The starting design is a 64-residue minibinder, built from three strands and a helix, that sits against the membrane-bound hydrogenase subunit beta from Methanomicrobiales.

Target sequence: MTDAFLTPGQVAERFTARFGAGVHGTRIGERREGKKKEPNYNIWIDLERDLLKPAIRVLMELDYPHLSVISGSDMGDSIRLLYHFSLYYGRVKGEYTVTFSVLLPKDDLTVPTISDLIPGAVFSEREKQEFLGVKVSGIPDGRRLFLPEDFPEGIYPWRRDDTGIPDGMVKDLWASKRPADRPAPPLPEAPACEPDKEESTPSPAGREHGKEGSQS

Starting sequence: MRRIHYFEYEEVLVVEYQTEGGTRYLVLAKLIIYDDHGSYNRVALLLESTDLEEVYEVLEEIAQ

Predicted starting complex, target first:
């Protein structure tokens, strides 16, 4: 009985209407999983980096957005960042995920902080600075959170270039890789995520952890 | 709310580096998190130690 919830298509259109060429593309995915078989919608929106904060404000016009995680991947000549928001949280059957995707060429890895709009984002933002070498401009506390303070500067563990972990620092103590008799699960379809991805929620230990790692 | 169904280790690295206090080891993991909407990667620091035996213990747990 709520009136005013936009359809996934109407949500995507709101961004193309507002920002025009600043939106490079949109995609809408639907999955029906779980006991109730309610649809989960994934609304992917490719944005210029300077539109991140204006785009979050558009979400705020619709309902209070919840940031689940910021994930990132080294694509070779660029870093891709994904900002995963839940829209209409707890107010619709199923769930709407809105994912903002920005692409940062490696000659300019600066992205604005979103922490003035979404204070809980700072944790994920610090991680992207430490592990991928992204510079989050305006971040209120950009000190290391994960890597030890004495870890060498300029080495970013998830980079796939000469700023990643040098071969000389990698210890080959690992006589075996993943056990060969343990099949990899199928890759899920991920309209918002790249298959060779980087990402941010800690969940150590074991093949199946089940623990909640979401933020915000 | 997103619910995490499970995760797995995509990559595990043992990193060794020198400090004024001696050799230090990190066990770093890249995880794949599977939830209601698909998958994404996470990073984790599983261990920071000066004791190589602790590294082997963590690696053995991961291999289980």
């Amino acid at each position: 009985m709520t009136d005013a919830f936009l359809t996934p298509g109407q949500v995507a259109e709101r961004f193309t209407a507002r920002f025009g060429a600043g939106v490079h593309g949109t995609r809408i995915g639907e999955r029906r999983e779980g006991k109730k078989k309610e649809p989960n919608y994934n609304i992917w929106i490719d944005l210029e980096r300077d539109l991140l904060k204006p785009a979050i404000r558009v979400l705020m016009e619709l309902d209070y957005p919840h940031l689940s995680v910021i994930s990132g991947s080294d694509m070779g000549d660029s870093i891709r960042l994904l900002y995963h928001f839940s829209l209409y949280y707890g107010r619709v059957k199923g769930e709407y995920t809105v994912t903002f995707s920005v692409l940062l060429p490696k000659d300019d890895l600066t992205v604005p902080t979103i922490s003035d709009l979404i204070p809980g984002a700072v944790f994920s933002e610090r991680e992207k600075q430490e592990f991928l070498g992204v510079k989050v401009s305006g971040i209120p506390d950009g000190r290391r959170l994960f890597l030890p303070e004495d870890f060498p500067e300029g080495i970013y563990p998830w980079r796939r270039d000469d700023t990643g972990i040098p071969d000389g620092m990698v210890k080959d103590l690992w006589a075996s890789k993943r056990p060969a008799d343990r099949p990899a699960p199928p890759l899920p379809e991920a309209p918002a995520c790249e298959p060779d991805k980087e990402e941010s929620t800690p969940s150590p230990a074991g093949r199946e952890h089940g623990k909640e790692g979401s933020q915000s | 709310m997103r619910r995490i169904h499970y995760f797995e280790y995509e990559e595990v690295l043992v990193v060794e580096y020198q400090t004024e206090g001696g050799t230090r080891y990190l066990v770093l993991a890249k995880l794949i998190i599977y939830d209601d909407h698909g998958s994404y990667n996470r990073v984790a620091l599983l261990l920071e130690s000066t004791d190589l035996e602790e590294v082997y213990e963590v690696l053995e747990e991961i291999a289980q």

The binder's first strand pairs with the backbone of target Met169 and Lys171. Its second lays leucines against target Phe131, Pro148, Phe151 and Pro157, its third reaches target Val69 and Glu127, and its helix covers target Leu173. All structures and binding effects here are computed, so they are plausible estimates rather than measurements.

Each variant changes the reference, meaning the best design so far, and is compared with it.

## Variant 1: position 9

The binder takes leucine in place of Tyr9, a first-strand residue with no lasting target contact. The predicted binding verdict is steady, so the reference stays. Leucine finds no partner either, which may explain the indifference.

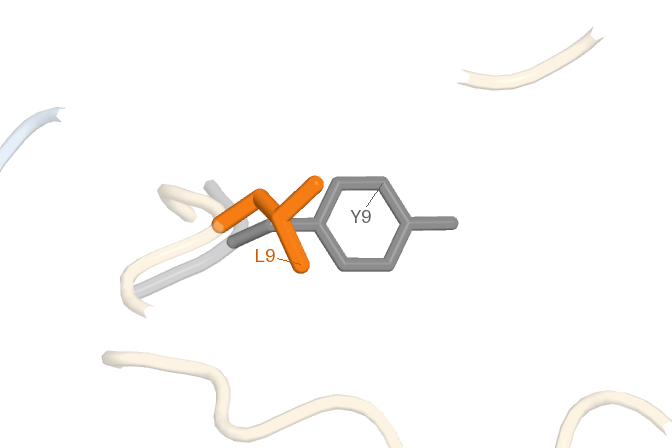
Leucine (orange) in place of binder Tyr9 (gray), with no target residue (blue in other close-ups) near enough to draw. Dashes in these pictures mark polar contacts in a single prediction; a bond that most other predictions lack is treated as absent in the text.

## Variant 2: positions 7 and 28

Leucine in place of Phe7 comes with tyrosine in place of Leu28. Phe7 rests on target Glu208 and His209, and Leu28 on target Phe131 and Pro157. The computed read is a probable loss in affinity, and both are dropped. No reliable pose emerges. Tyrosine may crowd a hydrophobic patch, but neither change is tested alone.

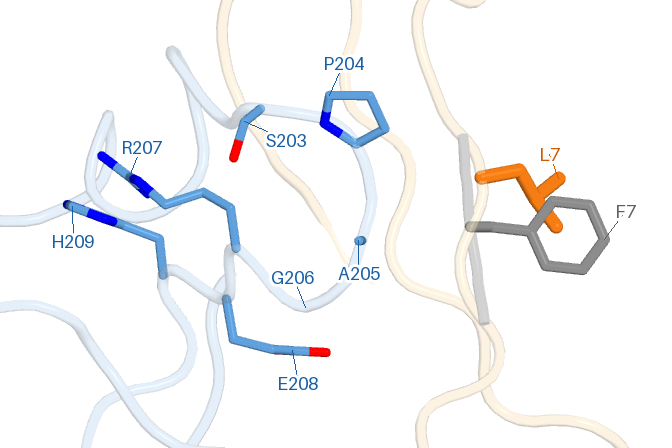
Leucine in place of binder Phe7, with target Arg207, Glu208 and His209.

## Variant 3: position 8

Aspartate goes in place of Glu8, which grazes target Arg207. The binder is predicted to be neither tighter nor looser, so glutamate stays. Aspartate hydrogen-bonds to the backbone of target Glu208, apparently to little benefit.

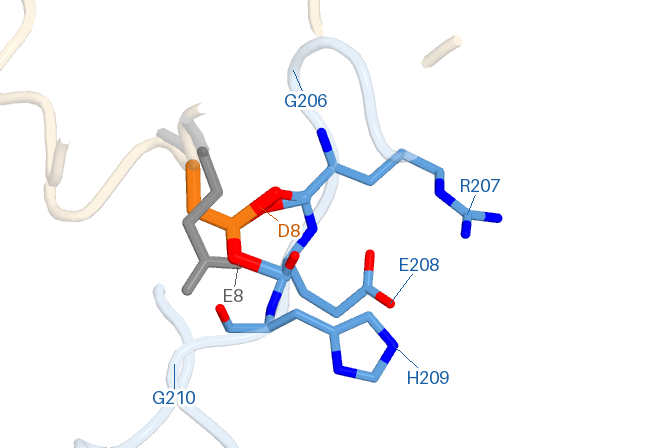
Aspartate in place of binder Glu8, with target Arg207 and Glu208.

## Variant 4: position 7

Valine goes in place of Phe7, whose ring lies against target Glu208 and His209. With this change, recognition of the target is expected to improve, and the variant becomes the reference. Valine has no stable partner, but the binder shifts: its Arg2 meets target Ser68, and its Asn41 hydrogen-bonds to target Gly72 and Ser73. The gain may come from this reseating, or from valine's preference for strands.

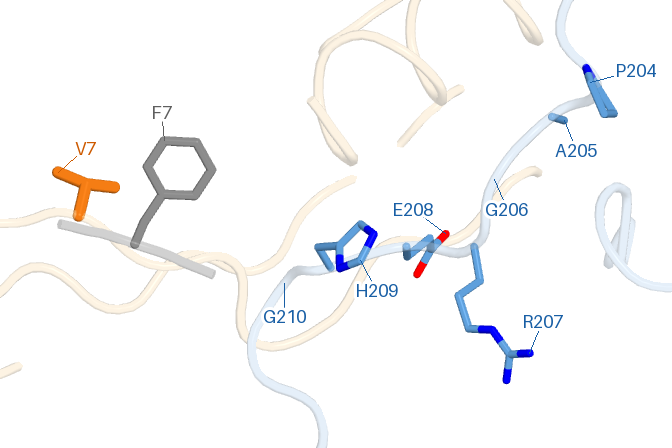
Valine in place of binder Phe7, with target Pro204 through Gly210.

## Variant 5: position 60

The helix takes leucine in place of Glu60, which has no persistent target contact. The modelled verdict is unchanged binding, and the reference stands. Leucine only brushes target Arg178, probably burying too little surface to matter.

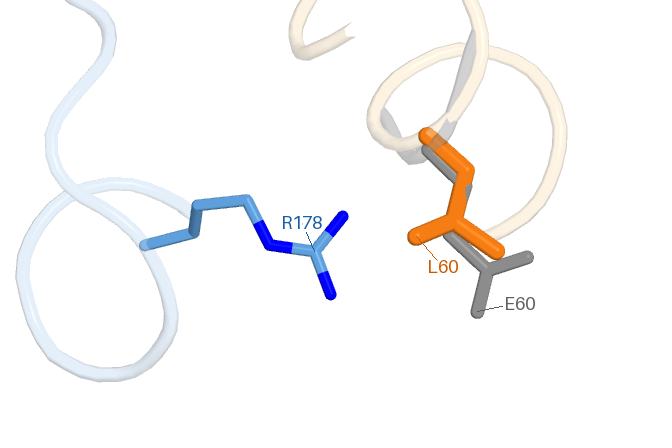
Leucine in place of binder Glu60, with target Arg178.

## Variant 6: position 38

Tryptophan goes in place of Gly38, a third-strand residue that just reaches target Arg31. The prediction reads as probably no real difference, so glycine stays. The new ring lies against target Asn42 and Trp44, while binder Asn41 trades its bonds to target Gly72 and Ser73 for a bond to Ser71. Gains and losses may cancel.

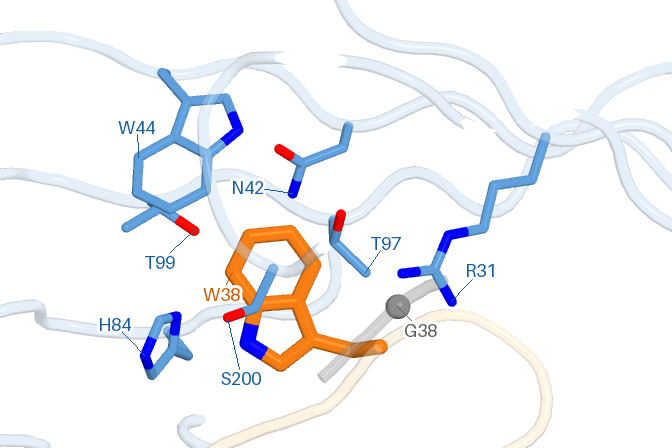
Tryptophan in place of binder Gly38, with target Arg31, Asn42 and Trp44.

## Variant 7: positions 8 and 24

Arginine in place of Glu8 comes with lysine in place of Arg24. Glu8 now has no regular partner, while Arg24 forms a salt bridge with target Asp150. The pair likely makes a tighter binder, as modelled, and both changes enter the reference. Arg8 only skims target Ala184. Lys24 keeps the salt bridge and also nestles against Asp150, possibly a better fit, though this variant cannot separate the two changes.

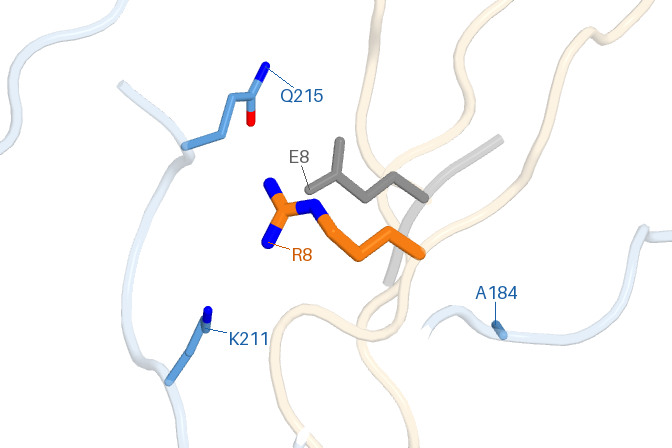
Arginine in place of binder Glu8, with target Ala184, Lys211 and Gln215.

## Variant 8: position 31

Asparagine goes in place of Leu31, a second-strand residue without sustained target contact. Recognition is predicted to deteriorate, so leucine stays. Asparagine has no partner either, leaving the loss unexplained by contacts. A polar residue with little liking for strands may unsettle the binder's own fold.

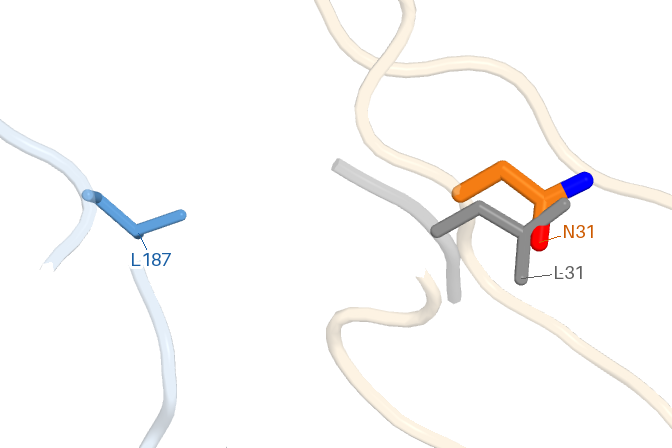
Asparagine in place of binder Leu31, with target Leu187.

## Variant 9: positions 25 and 29

The second strand takes lysine in place of Tyr25 and arginine in place of Ala29. Tyr25 has no firm target contact, and Ala29 grazes target Trp158. The computed verdict is greatly worsened binding, and neither is kept. The binder adopts a different pose, with neither new residue engaging the target. Two long, charged side chains may disrupt the packing that positions this strand, though either could be responsible.

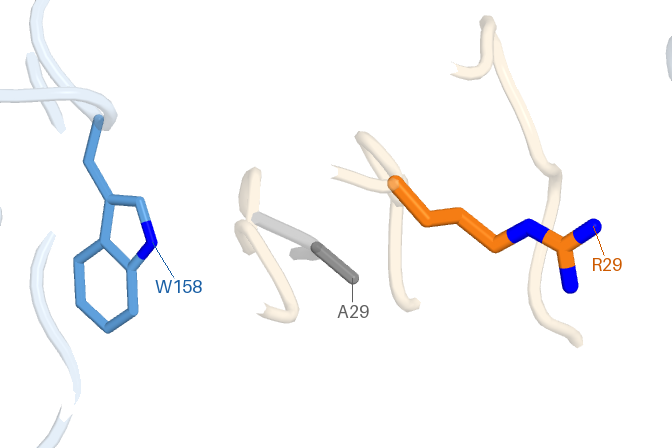
Arginine in place of binder Ala29, with target Trp158.

## Variant 10: position 36

Glutamate goes in place of Asp36, a loop residue lightly touching target Arg31, Glu33 and Asn40. The modelled read is probably no real change in affinity, so aspartate stays. The Glu36 backbone hydrogen-bonds to target Asn40, but its charge sits near target Glu95, and repulsion may offset any benefit.

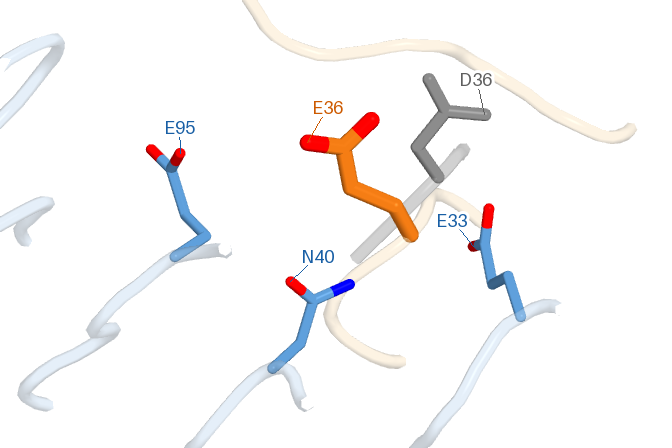
Glutamate in place of binder Asp36, with target Glu33, Asn40 and Glu95.

## Variant 11: positions 11 and 40

Arginine in place of Glu11 accompanies phenylalanine in place of Tyr40. The old residues lean on target Trp158 and Val69, respectively. Predicted binding is neither tighter nor looser, and the reference stands. Both contacts survive, Phe40 also reaches target His84, and Arg11 approaches target Arg160. Extra packing and like-charge repulsion may balance.

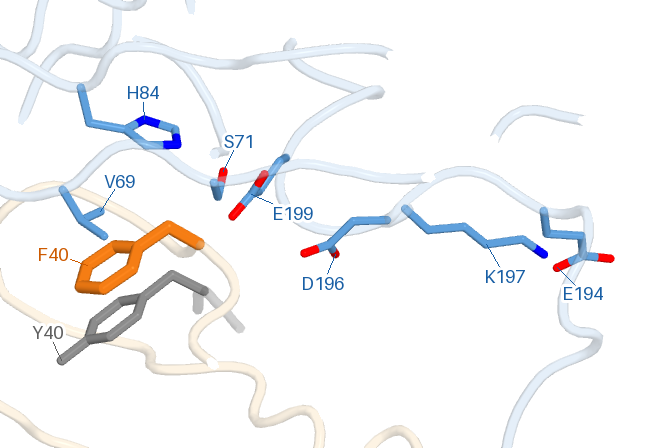
Phenylalanine in place of binder Tyr40, with target Val69, Ser71 and His84.

## Variant 12: position 8

Glutamate returns in place of Arg8, which skims target Ala184. Recognition is expected to continue unaltered, so arginine stays. Glutamate makes only glancing contact with target Glu189, Ala190 and Pro191. Since Lys24 is still present, it is the likelier source of the gain in variant 7.

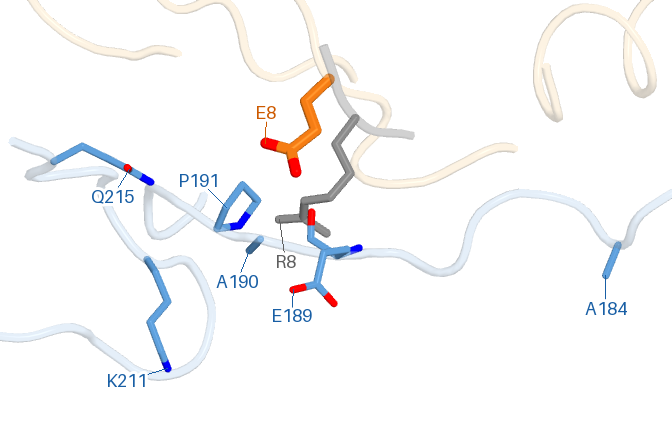
Glutamate in place of binder Arg8, with target Ala184, Glu189, Ala190 and Pro191.

## Variant 13: positions 12 and 42

Glutamine in place of Val12 comes with leucine in place of Arg42. Val12 has no lasting target contact, and Arg42 brushes target Val69 and Glu127. The predicted verdict is worsened binding, and both are dropped. Leu42 settles on Val69 and Gln12 finds no partner, while binder Leu28 and Val43 lose touch with target Leu147 and Phe146, respectively. That lost hydrophobic packing may be the cost, but it cannot be assigned to either change.

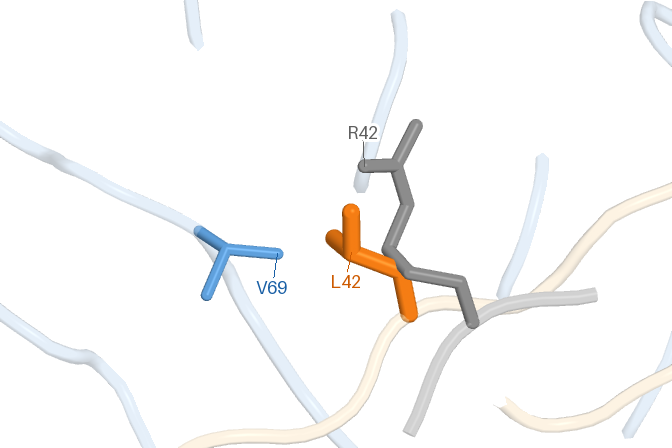
Leucine in place of binder Arg42, with target Val69.

## Variant 14: positions 39 and 56

The binder takes tyrosine in place of Ser39 and arginine in place of Tyr56. Ser39 has no stable partner, while Tyr56 rests on target Leu173. The computed read is probably no real difference, so neither is kept. Tyr39 grazes target His84 and Glu194. Arg56 scarcely reaches Leu173, but binder Leu52 now meets that residue and may compensate.

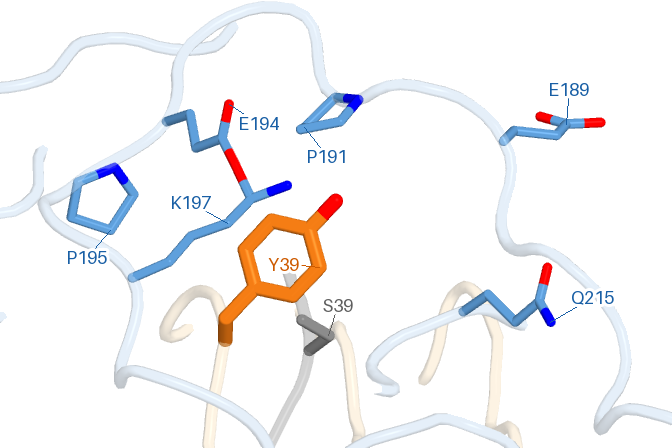
Tyrosine in place of binder Ser39, with target Glu194, Pro195 and Lys197.

## Variant 15: position 43

Serine goes in place of Val43, which sits on the third strand against target Glu127, Phe131, Phe146 and Trp158. This is predicted to make a tighter binder, which becomes the reference. Serine hydrogen-bonds to Glu127 and Trp158, bonds to Glu127 through its backbone too, and stays against Phe131. Binder Asp35 and Asn41 also gain backbone bonds to target Arg31 and Ser71, respectively. A small hydroxyl probably satisfies polar groups in this aromatic pocket that valine can only cover.

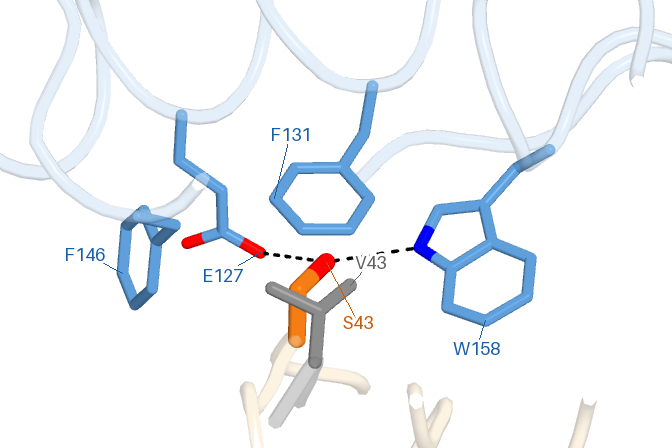
Serine in place of binder Val43, with target Glu127, Phe131, Phe146 and Trp158.

## Variant 16: position 8

Glutamate goes in place of Arg8, which now lies against target Pro188. Modelled recognition carries on much as before, and arginine stays. Glutamate has no regular partner, while binder His5 gains a hydrogen bond to target Glu33. The proline contact seems dispensable.

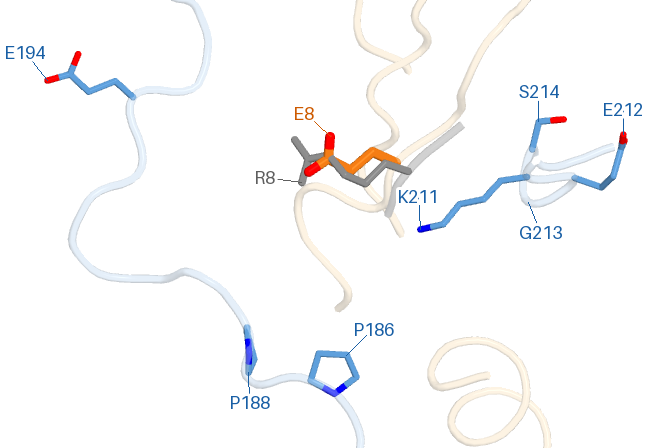
Glutamate in place of binder Arg8, with target Pro186, Pro188 and Glu194.

## Variant 17: position 7

Isoleucine goes in place of Val7, which just reaches target Pro195. The binder is expected to be neither tighter nor looser, so valine stays. Isoleucine holds no lasting target contact. Both residues branch at the beta carbon and suit strands, which may make them interchangeable here.

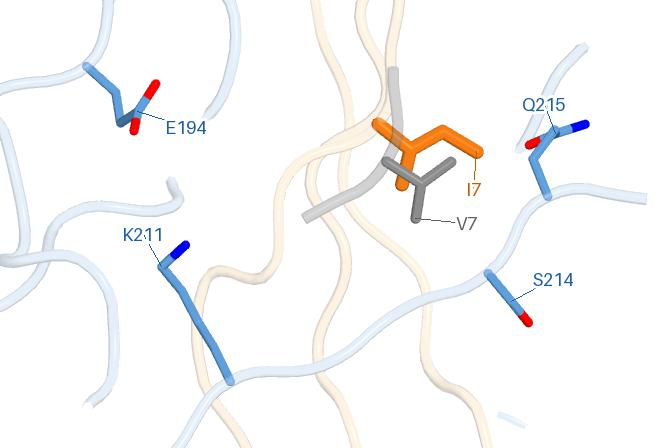
Isoleucine in place of binder Val7, with target Glu194, Lys211, Ser214 and Gln215.

## The resulting design

The best design overall is variant 15, with a confidently modelled interface and far better predicted binding than the start. It carries valine in place of Phe7, arginine in place of Glu8, lysine in place of Arg24 and serine in place of Val43.

Final sequence: MRRIHYVRYEEVLVVEYQTEGGTKYLVLAKLIIYDDHGSYNRSALLLESTDLEEVYEVLEEIAQ

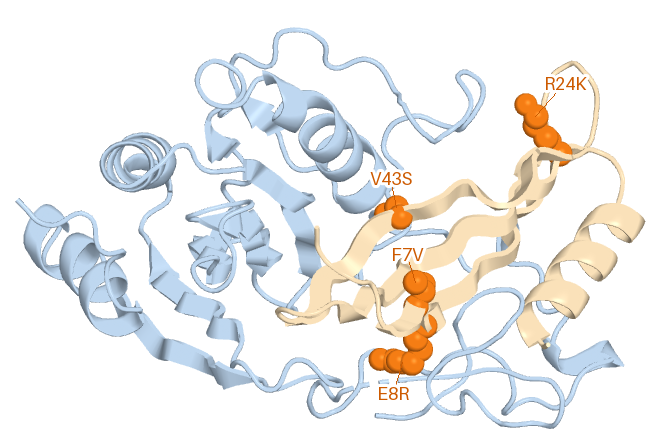
The final complex, with the target pale blue, the binder pale orange and the side chains that differ from the start as orange spheres.

## What this target wants

The predictions favor a binder whose Val14 and Glu16 pair with the backbone of target Lys171 and Met169, with hydrophobic packing alongside. Binder Tyr17, Leu26 and Leu28 cover the surface around target Phe131 and Phe151, binder Leu13 meets target Trp158, and binder Val55 and Leu59 cover target Leu173. These roles rest on modelled contacts, since none of these residues is changed alone.

The variants favor a small hydrogen-bonding side chain at binder position 43, facing target Glu127 and Trp158, and a beta-branched one at position 7. Lysine is probably preferable at 24, opposite target Asp150. Position 8 accepts either charge, and added hydrophobic surface at 38 or 60 brings no predicted gain.

The predictions argue against asparagine at binder position 31, against the pairs Leu7 with Tyr28 and Gln12 with Leu42, and most strongly against Lys25 with Arg29. Each puts a more polar side chain in place of a hydrophobic strand residue, so such residues are best changed cautiously, even where they hardly meet the target.